User: The target is a STAS/SEC14 domain-containing protein from a Gammaproteobacteria bacterium.

Target sequence: MESFDTGKIHIEPKSDSCIHLSFYTDGEVKEQDIGQIRQYLLQAKGKVTCIVTRDGEYWLSASAQKMLFQQATERVTAVAYVDTNQHQQLLTYHASQTYLSGIHVKSCRTMEHAHHWLKRFGQQ

Starting antibody Fv, with heavy (HC) and light (LC) chains each numbered sequentially: VH: EVQLQQSGAELVKPGASVKLSCTASGFDVTNSFIHWVKQRPEQGLEWIGRIYPRSGRVKYDPKFQGKATITADTSSNAAYLQLSSLTSEDTAVYFCARFPGGEHYWGQGTLVTVSS VL: DIVLTQSPASLAVSLGQRATISCRASESFSEEGESLLHWYQQKPGQPPKLLIYRFSYLASGIPTRFSGSGSRTDFTLTINPVEADDVATYYCQQRSDDRYAFGGGTKLEIK

Folding the sequences together gives this model.
């Protein structure tokens, strides 16, 4: 799989089963942006794990959250967020209790910690 | 430590071009916006634009479209600002900056002086 | 384009008193986007220093005598009590929807 950039989100394969999602917009992420992630994930053979970095100050629309819940449940086993401050940790906690409540979610301090945690899910 | 180190002062003639550099240490520029900001003597701050180095996508303030070109080189961990067709209006300090969440880092600034 | 209007342009305050600086945005993007307003302090010959991010969160290492508040298009930086070290120019910045702007600045002086 090759890298893909939506103009708000950069998608990069880390392995056959792990994807890095960099949300780099300082603005609203909408349903159509989530749809582009879905189109990318259709190339994978099965469920994937994701690492998410918060490279911009973004928020998700209500419809984007709904679509993300559906996509994550169908296509994603686990998500590790790389959070560098307390505000980001709270955003990850909120996500885990709402629109990502159907999958495994963890706040990690580094990319290395995220990869380590995700290995428990990626052996399918 | 996170640092943004900028290139040295420039004295240039009207009509020329100049390319300023901003080199990061303590973090990988690939995953961060790098912004460029202009400050004329005794004036306020003006946002020029920003680049997302992983994708190379750039956004400019309309005032700087055609004047400024922002690029990045992830292998050198650096971003660049090129200013073209220089006039006295371009005499300013130029800052590069990184704005992640609650941690903002600024370079030391590069003075560009445009004189005949 | 977003225009940020700061007031006043300059302010003189006695040591130990309260300083209040206003930033008004020409438009609001959304309730979520209004929080992408930041405050910076800049002393002569130095780059700007972050004071407040997302209009109300105190940046690391900044004294609690600095605070921010506001909503929609109207935002306020408060310094209470003002100390001699606070002599500087203060700027607001908005980043919502990948549109970036700085206010014109407010110079703070001690009476």

Expert: All structures and binding effects here are computed predictions, not laboratory measurements.

User: LC Arg54 in CDR-L2 forms a salt bridge with target Glu57 and rests against His87. Can the LC p.Arg54Asp variant out-bind the starting design?

Expert: No, it is predicted to fall short, so the start remains the incumbent. The variant has no reliable pose, but aspartate would probably repel the glutamate that arginine attracts.

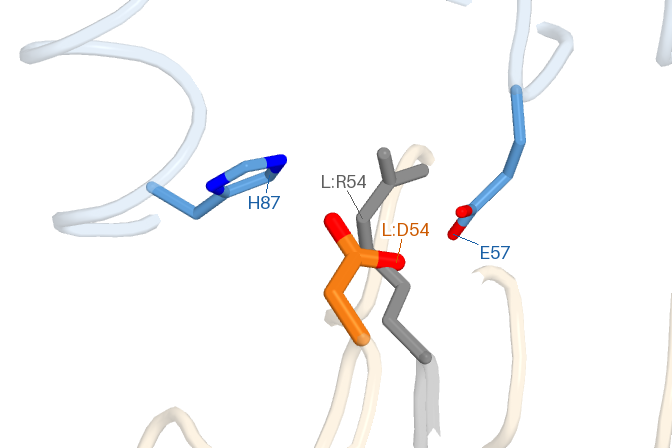
LC p.Arg54Asp beside target Glu57 and His87, with the old side chain gray, the new one orange and target residues blue. Only one of the repeated predictions is pictured each time, with dashes for its possible hydrogen bonds; the discussion ignores those that don't recur across predictions.

User: HC Arg54 lies against target His10 and pairs with Glu12, HC Pro100 grazes target Glu57, and LC Arg54 pairs with that same Glu57. What happens to binding with HC p.Arg54Ser + HC p.Pro100Val + LC p.Arg54Val?

Expert: Predicted binding deteriorates sharply, and no trustworthy pose emerges. Removing two arginines that face target acids is a plausible cause, though the swaps cannot be judged separately.

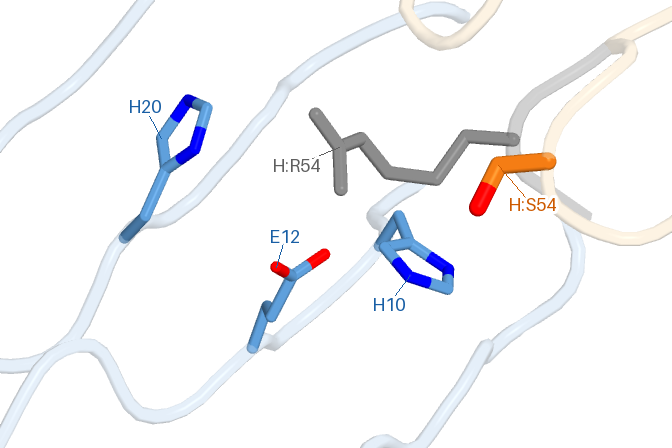
HC p.Arg54Ser, overlaid on the earlier pose, with target His10, Glu12 and His20.

User: HC Asn31 only brushes target His20 and Asp55, as HC Pro100 does target Glu57. Does HC p.Asn31Thr + HC p.Pro100Leu cost us anything?

Expert: No, it gains a great deal of predicted binding and becomes the incumbent. HC Leu100 settles against target Gly56, while HC Thr31 just grazes target Asp55. Elsewhere, HC Phe33 reaches target Asp26, HC Tyr52 leans on target Asp55, and HC Arg54 gives up target Glu12 and hydrogen-bonds to Ser22. Leucine may fill space beside a glycine, which has no side chain, but neither swap is tested alone.

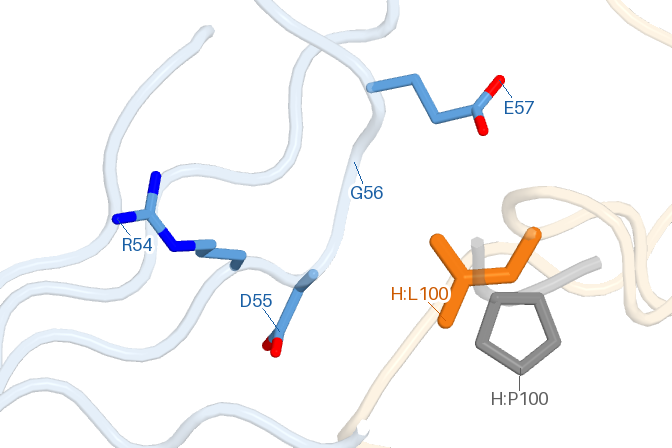
HC p.Pro100Leu with target Arg54, Asp55, Gly56 and Glu57.

User: HC Arg54 now contacts target His10, Ser22 and Asp55. HC Arg57 pairs with target Asp5 and touches Gly7, and LC Arg95 bridges target Asp26 and Glu57. Does HC p.Arg54Lys + HC p.Arg57Tyr + LC p.Arg95Gly do anything to binding?

Expert: Yes, it weakens predicted binding, and the incumbent stays. HC Lys54 keeps only target His10, HC Tyr57 keeps only target Gly7, and LC Gly95 hardly reaches target Asp26. All three positions lose their salt bridges, and any of those losses could contribute.

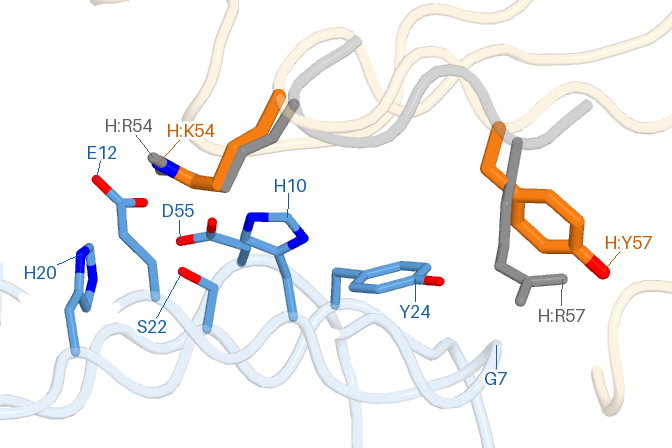
HC p.Arg54Lys + HC p.Arg57Tyr with target Gly7, His10, Glu12, His20, Ser22, Tyr24 and Asp55.

User: LC Asp98 in CDR-L3 sits lightly against target Thr25 and Asp26. Can LC p.Asp98Tyr out-bind the incumbent?

Expert: No, it falls far short in the prediction. LC Tyr98 finds no lasting contact, and neighboring LC Asp97 instead hydrogen-bonds to target Thr25 and the Asp26 backbone. The faint contacts lost don't explain so large a drop; perhaps a bulky ring disturbs how the loop sits.

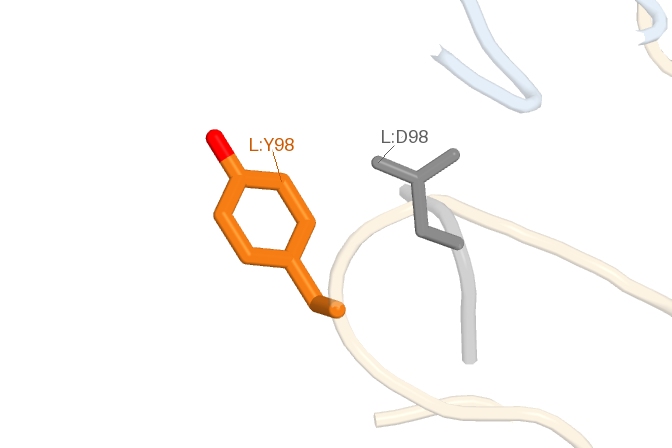
LC p.Asp98Tyr, with the old binder overlaid on the new pose and no target residue near enough to draw.

User: HC Arg54 still holds target His10, Ser22 and Asp55, HC Gly102 skims target Glu57, and LC Glu32 lies near target Glu28. What happens with HC p.Arg54Lys + HC p.Gly102Gln + LC p.Glu32Gly?

Expert: Predicted binding improves, making this the incumbent. Here HC Lys54 preserves the arginine's contacts, HC Gln102 has no stable partner, and LC Gly32 brushes target Trp59. Relieving repulsion between the two glutamates may help, although no swap is isolated.

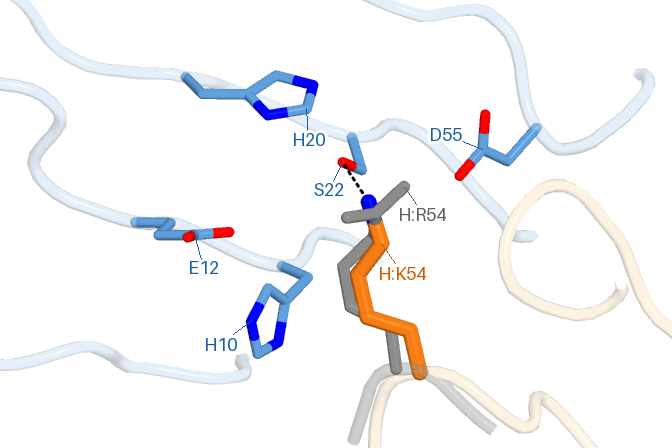
HC p.Arg54Lys with target His10, Glu12, His20, Ser22 and Asp55.

User: HC His35 grazes target Asp26. HC Arg57 grips both side chain and backbone of target Asp5 and touches Gly7. LC Phe29 has no regular contact. Does HC p.His35Tyr + HC p.Arg57Ser + LC p.Phe29Val cost us anything?

Expert: Yes, predicted binding is lost. HC Tyr35 gains a hydrogen bond to target Asp26, but LC Tyr100 loses its own, and HC Lys54 lets go of target Asp55. HC Ser57 merely brushes target Tyr24, and LC Val29 stays disengaged. Both variants lacking HC Arg57 fare worse, which suggests its hold on target Asp5 matters.

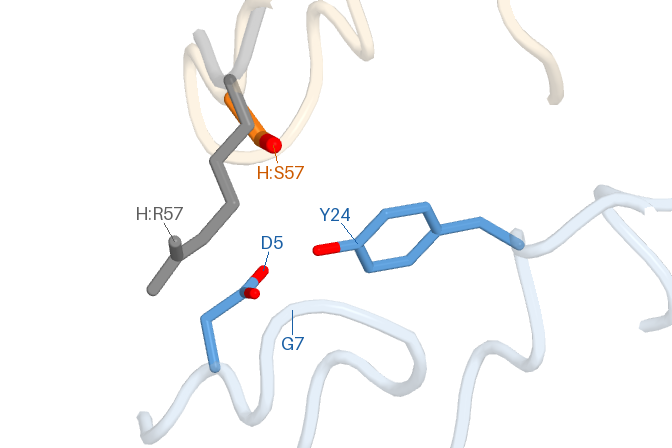
HC p.Arg57Ser with target Asp5, Gly7 and Tyr24.

User: HC Tyr52 in CDR-H2 nestles against target Tyr24 and Asp55, hydrogen-bonding to the latter. Does HC p.Tyr52His do anything to binding?

Expert: Yes, this single swap greatly weakens predicted binding and leaves the pose uncertain. The shorter histidine probably cannot both cover target Tyr24 and reach Asp55 as tyrosine's ring and hydroxyl do.

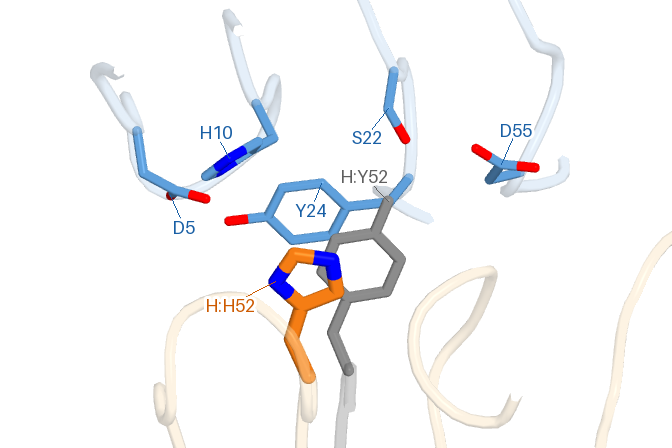
HC p.Tyr52His with target Asp5, His10, Ser22, Tyr24 and Asp55.

User: LC Glu31 rests on target Trp59, and LC Asp98 now hydrogen-bonds to target Thr25 and the Asp26 backbone. Can LC p.Glu31Trp + LC p.Asp98Phe out-bind the incumbent?

Expert: No, it is predicted to fall well short, with no dependable pose. Phenylalanine's side chain cannot hydrogen-bond, and a ring at LC position 98 has already fared badly alone. That swap could suffice, leaving the tryptophan's effect unknown.

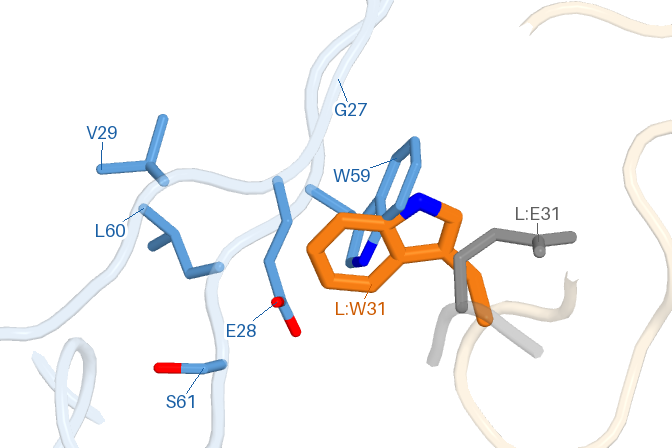
LC p.Glu31Trp, overlaid on the earlier pose, with target Gly27, Glu28, Val29, Trp59, Leu60 and Ser61.

User: In CDR-H1, HC Ser32 grazes target Asp55, and HC Phe33 lies across target Tyr24, Thr25 and Asp26. What happens with HC p.Ser32Ile + HC p.Phe33Glu?

Expert: Modelled binding deteriorates severely, and the complex cannot be placed with confidence. Glutamate would bring negative charge near target Asp26 and Asp55, though the bulkier isoleucine may share the blame.

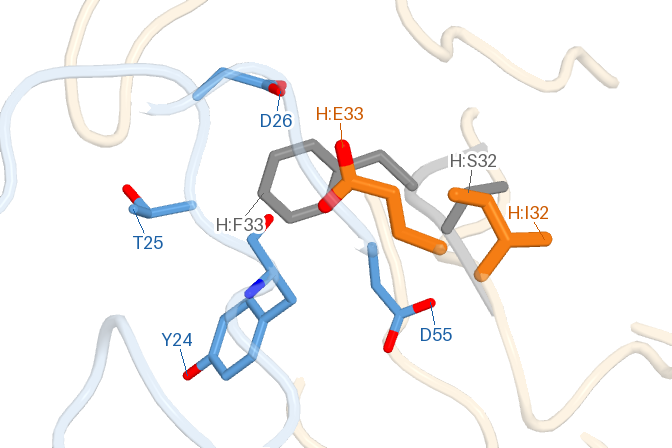
HC p.Ser32Ile + HC p.Phe33Glu with target Tyr24, Thr25, Asp26 and Asp55.

User: HC Phe33 still covers target Tyr24 through Asp26. Does HC p.Phe33Asn cost us anything?

Expert: No, it gains predicted binding and takes over as incumbent. HC Asn33 hydrogen-bonds to the backbone of target Tyr24. HC Ser55 picks up target His10, HC Arg57 shifts from target Gly7 to Tyr24, and HC Lys54 loses its bridge to target Asp55. The ring is dispensable, and a small neutral amide seems to suit this polar spot better.

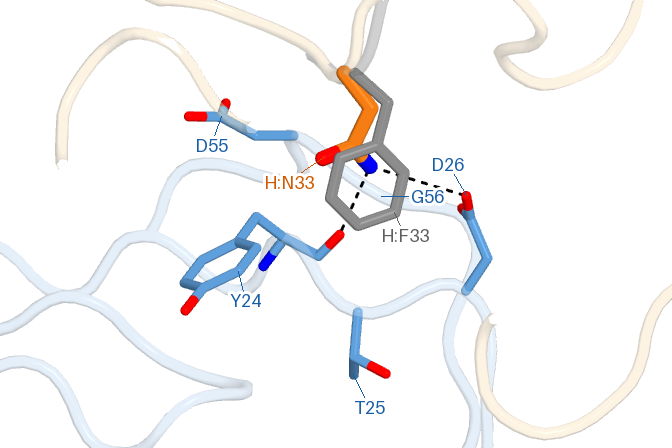
HC p.Phe33Asn with target Tyr24, Thr25, Asp26, Asp55 and Gly56.

User: HC Thr31 and HC Ser32 both skim target Asp55, while LC Arg95 forms salt bridges with target Asp26 and Glu57. Does HC p.Thr31Asn + HC p.Ser32Gly + LC p.Arg95Gly do anything to binding?

Expert: Not really, it is predicted to be neutral, so the incumbent stays. Both new HC residues still skim target Asp55, and LC Gly95 has no steady partner. LC Tyr53 stops leaning on target Glu57, but LC Leu36 and the LC Asp98 backbone engage target Asp26, perhaps compensating. Those salt bridges appear less essential than they look.

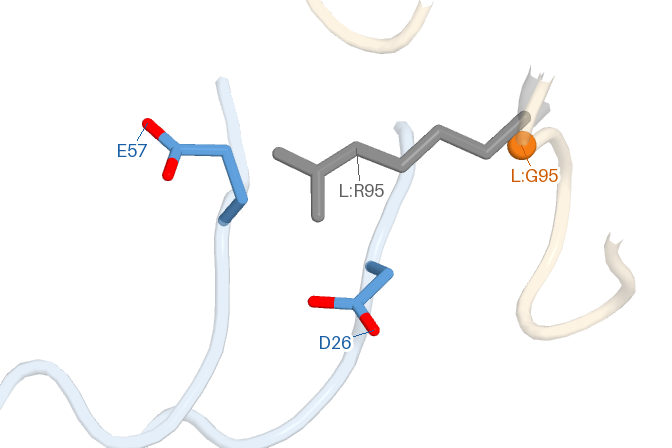
LC p.Arg95Gly with target Asp26 and Glu57.

User: HC Ser32 has only that faint contact with target Asp55. Can HC p.Ser32Asn out-bind the incumbent?

Expert: No, the prediction is about a tie, and the serine stays. HC Asn32 makes no persistent contact. HC Lys54 pairs with target Glu12 and LC Arg95 bonds to the target Glu57 backbone, without net benefit. Position 32 probably contributes little directly.

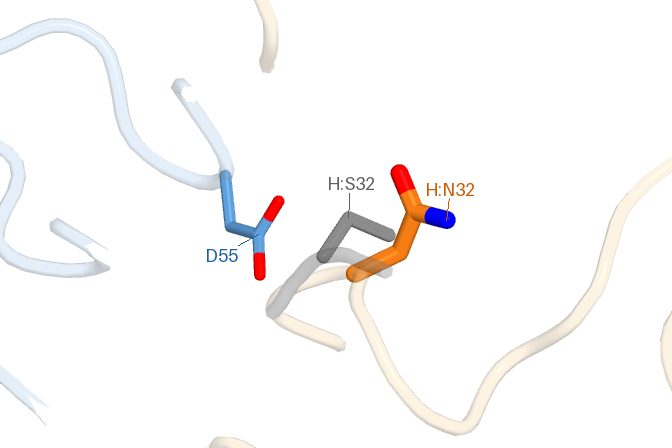
HC p.Ser32Asn with target Asp55.

User: HC Lys54 lies against target His10 and hydrogen-bonds to Ser22. What happens with HC p.Lys54Arg?

Expert: Binding probably stays level, and lysine is retained. Arginine keeps target His10 and trades the Ser22 bond for a salt bridge with Asp55. Either long, positive side chain seems to serve, so the earlier gain that accompanied lysine more likely came from its companion swaps.

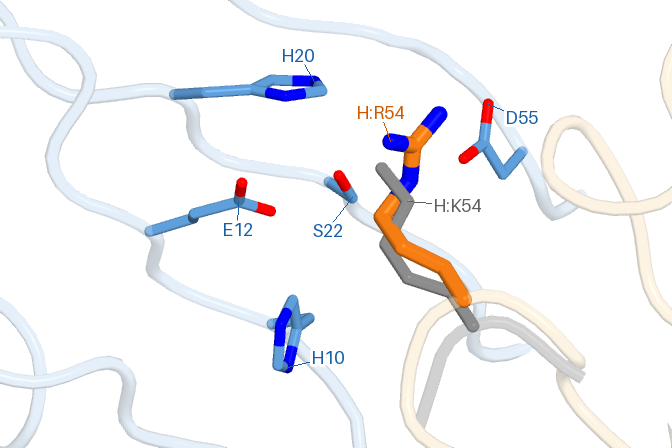
HC p.Lys54Arg with target His10, Glu12, His20, Ser22 and Asp55.

User: HC His35 grazes target Asp26, LC Leu36 rests on target Trp59, and LC Tyr100 touches and hydrogen-bonds to target Asp26. Does HC p.His35Asp + LC p.Leu36Gln + LC p.Tyr100Arg cost us anything?

Expert: Yes, much predicted binding is lost. LC Arg100 forms a salt bridge with target Asp26 and LC Gln36 still meets target Trp59, but HC Asp35 has no partner. Hydrogen bonds from HC Lys54 to target Ser22 and from LC Tyr53 to target Glu57 disappear. An added acid near target Asp26, the missing tyrosine ring or a more polar cover for Trp59 could each hurt.

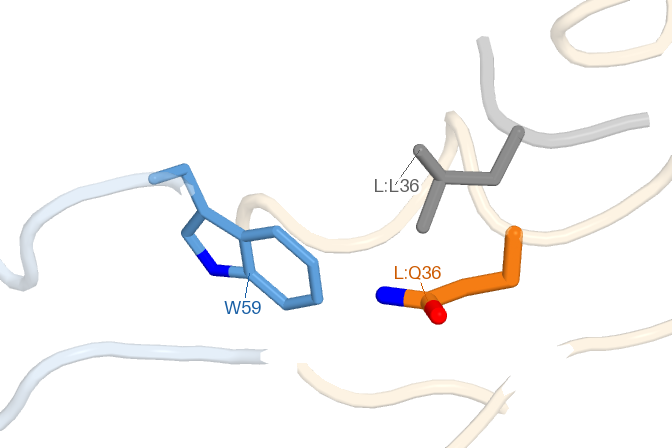
LC p.Leu36Gln with target Trp59.

User: HC Asn33 bonds to the target Tyr24 backbone, and HC Tyr52 holds target Tyr24 and Asp55. Does HC p.Asn33Arg + HC p.Tyr52Leu do anything to binding?

Expert: Yes, it weakens predicted binding drastically, with no credible pose. Leucine lacks both ring and hydroxyl, and given the histidine result, that may be enough. Arginine might also crowd position 33.

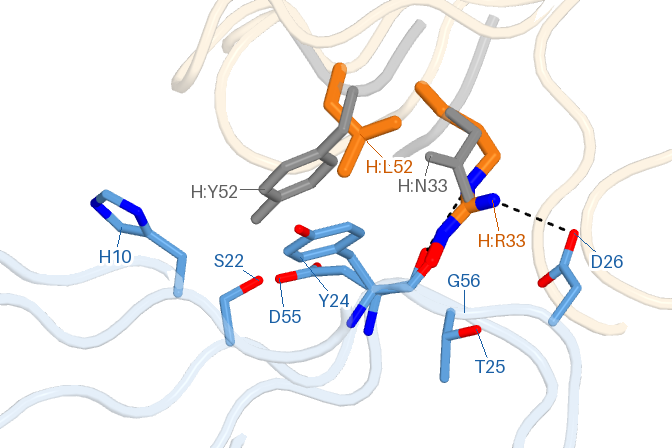
HC p.Asn33Arg + HC p.Tyr52Leu with target His10, Ser22, Tyr24, Thr25, Asp26, Asp55 and Gly56.

User: LC Tyr53, a framework residue, leans on target Glu57 and hydrogen-bonds to it. Can LC p.Tyr53Asn out-bind the incumbent?

Expert: No, it roughly ties in the prediction, so tyrosine stays. LC Asn53 has no lasting target contact, suggesting that this hydrogen bond adds little.

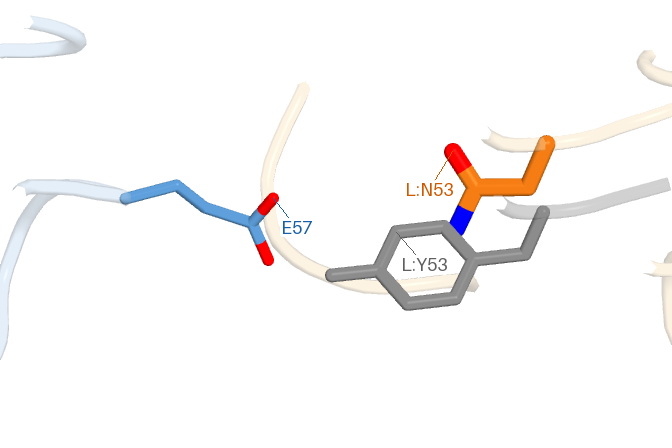
LC p.Tyr53Asn with target Glu57.

User: Which design comes out best overall?

Expert: The incumbent, which carries HC p.Asn31Thr + HC p.Phe33Asn + HC p.Arg54Lys + HC p.Pro100Leu + HC p.Gly102Gln + LC p.Glu32Gly. It is predicted to bind far better than the start, with a confidently modelled interface.

Its sequence: VH: EVQLQQSGAELVKPGASVKLSCTASGFDVTTSNIHWVKQRPEQGLEWIGRIYPKSGRVKYDPKFQGKATITADTSSNAAYLQLSSLTSEDTAVYFCARFLGQEHYWGQGTLVTVSS VL: DIVLTQSPASLAVSLGQRATISCRASESFSEGGESLLHWYQQKPGQPPKLLIYRFSYLASGIPTRFSGSGSRTDFTLTINPVEADDVATYYCQQRSDDRYAFGGGTKLEIK

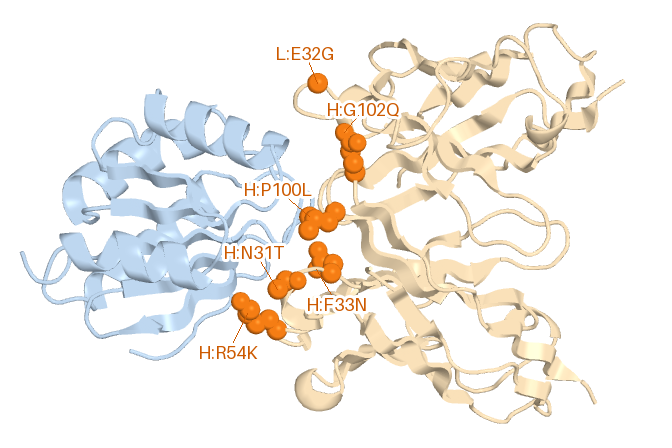
The whole final complex, with the target pale blue, the binder pale orange and side chains that differ from the start as orange spheres.

User: What does this target want from a binder?

Expert: The predictions favor a binder that meets its acidic loops with hydrogen bonds and selectively placed positive charge. Single swaps give the clearest support for tyrosine at HC 52 against target Tyr24 and Asp55, asparagine at HC 33 on the target Tyr24 backbone, and aspartate over a ring at LC 98 beside target Thr25 and Asp26.

Combined swaps point to arginine at HC 57 for target Asp5, leucine at HC 100 against target Gly56 and, more tentatively, tyrosine at LC 100 for target Asp26 and leucine at LC 36 on target Trp59. HC 54 takes lysine or arginine beside target His10. HC 32 accepts small polar residues or glycine, and the contacts of LC Tyr53 and LC Arg95 look negotiable.

The predictions disfavor replacing HC Tyr52, putting aromatics at LC 98, and adding acids near target Asp26 or Glu57, as at HC 33, HC 35 and LC 54, though only the last of those acids is tested alone.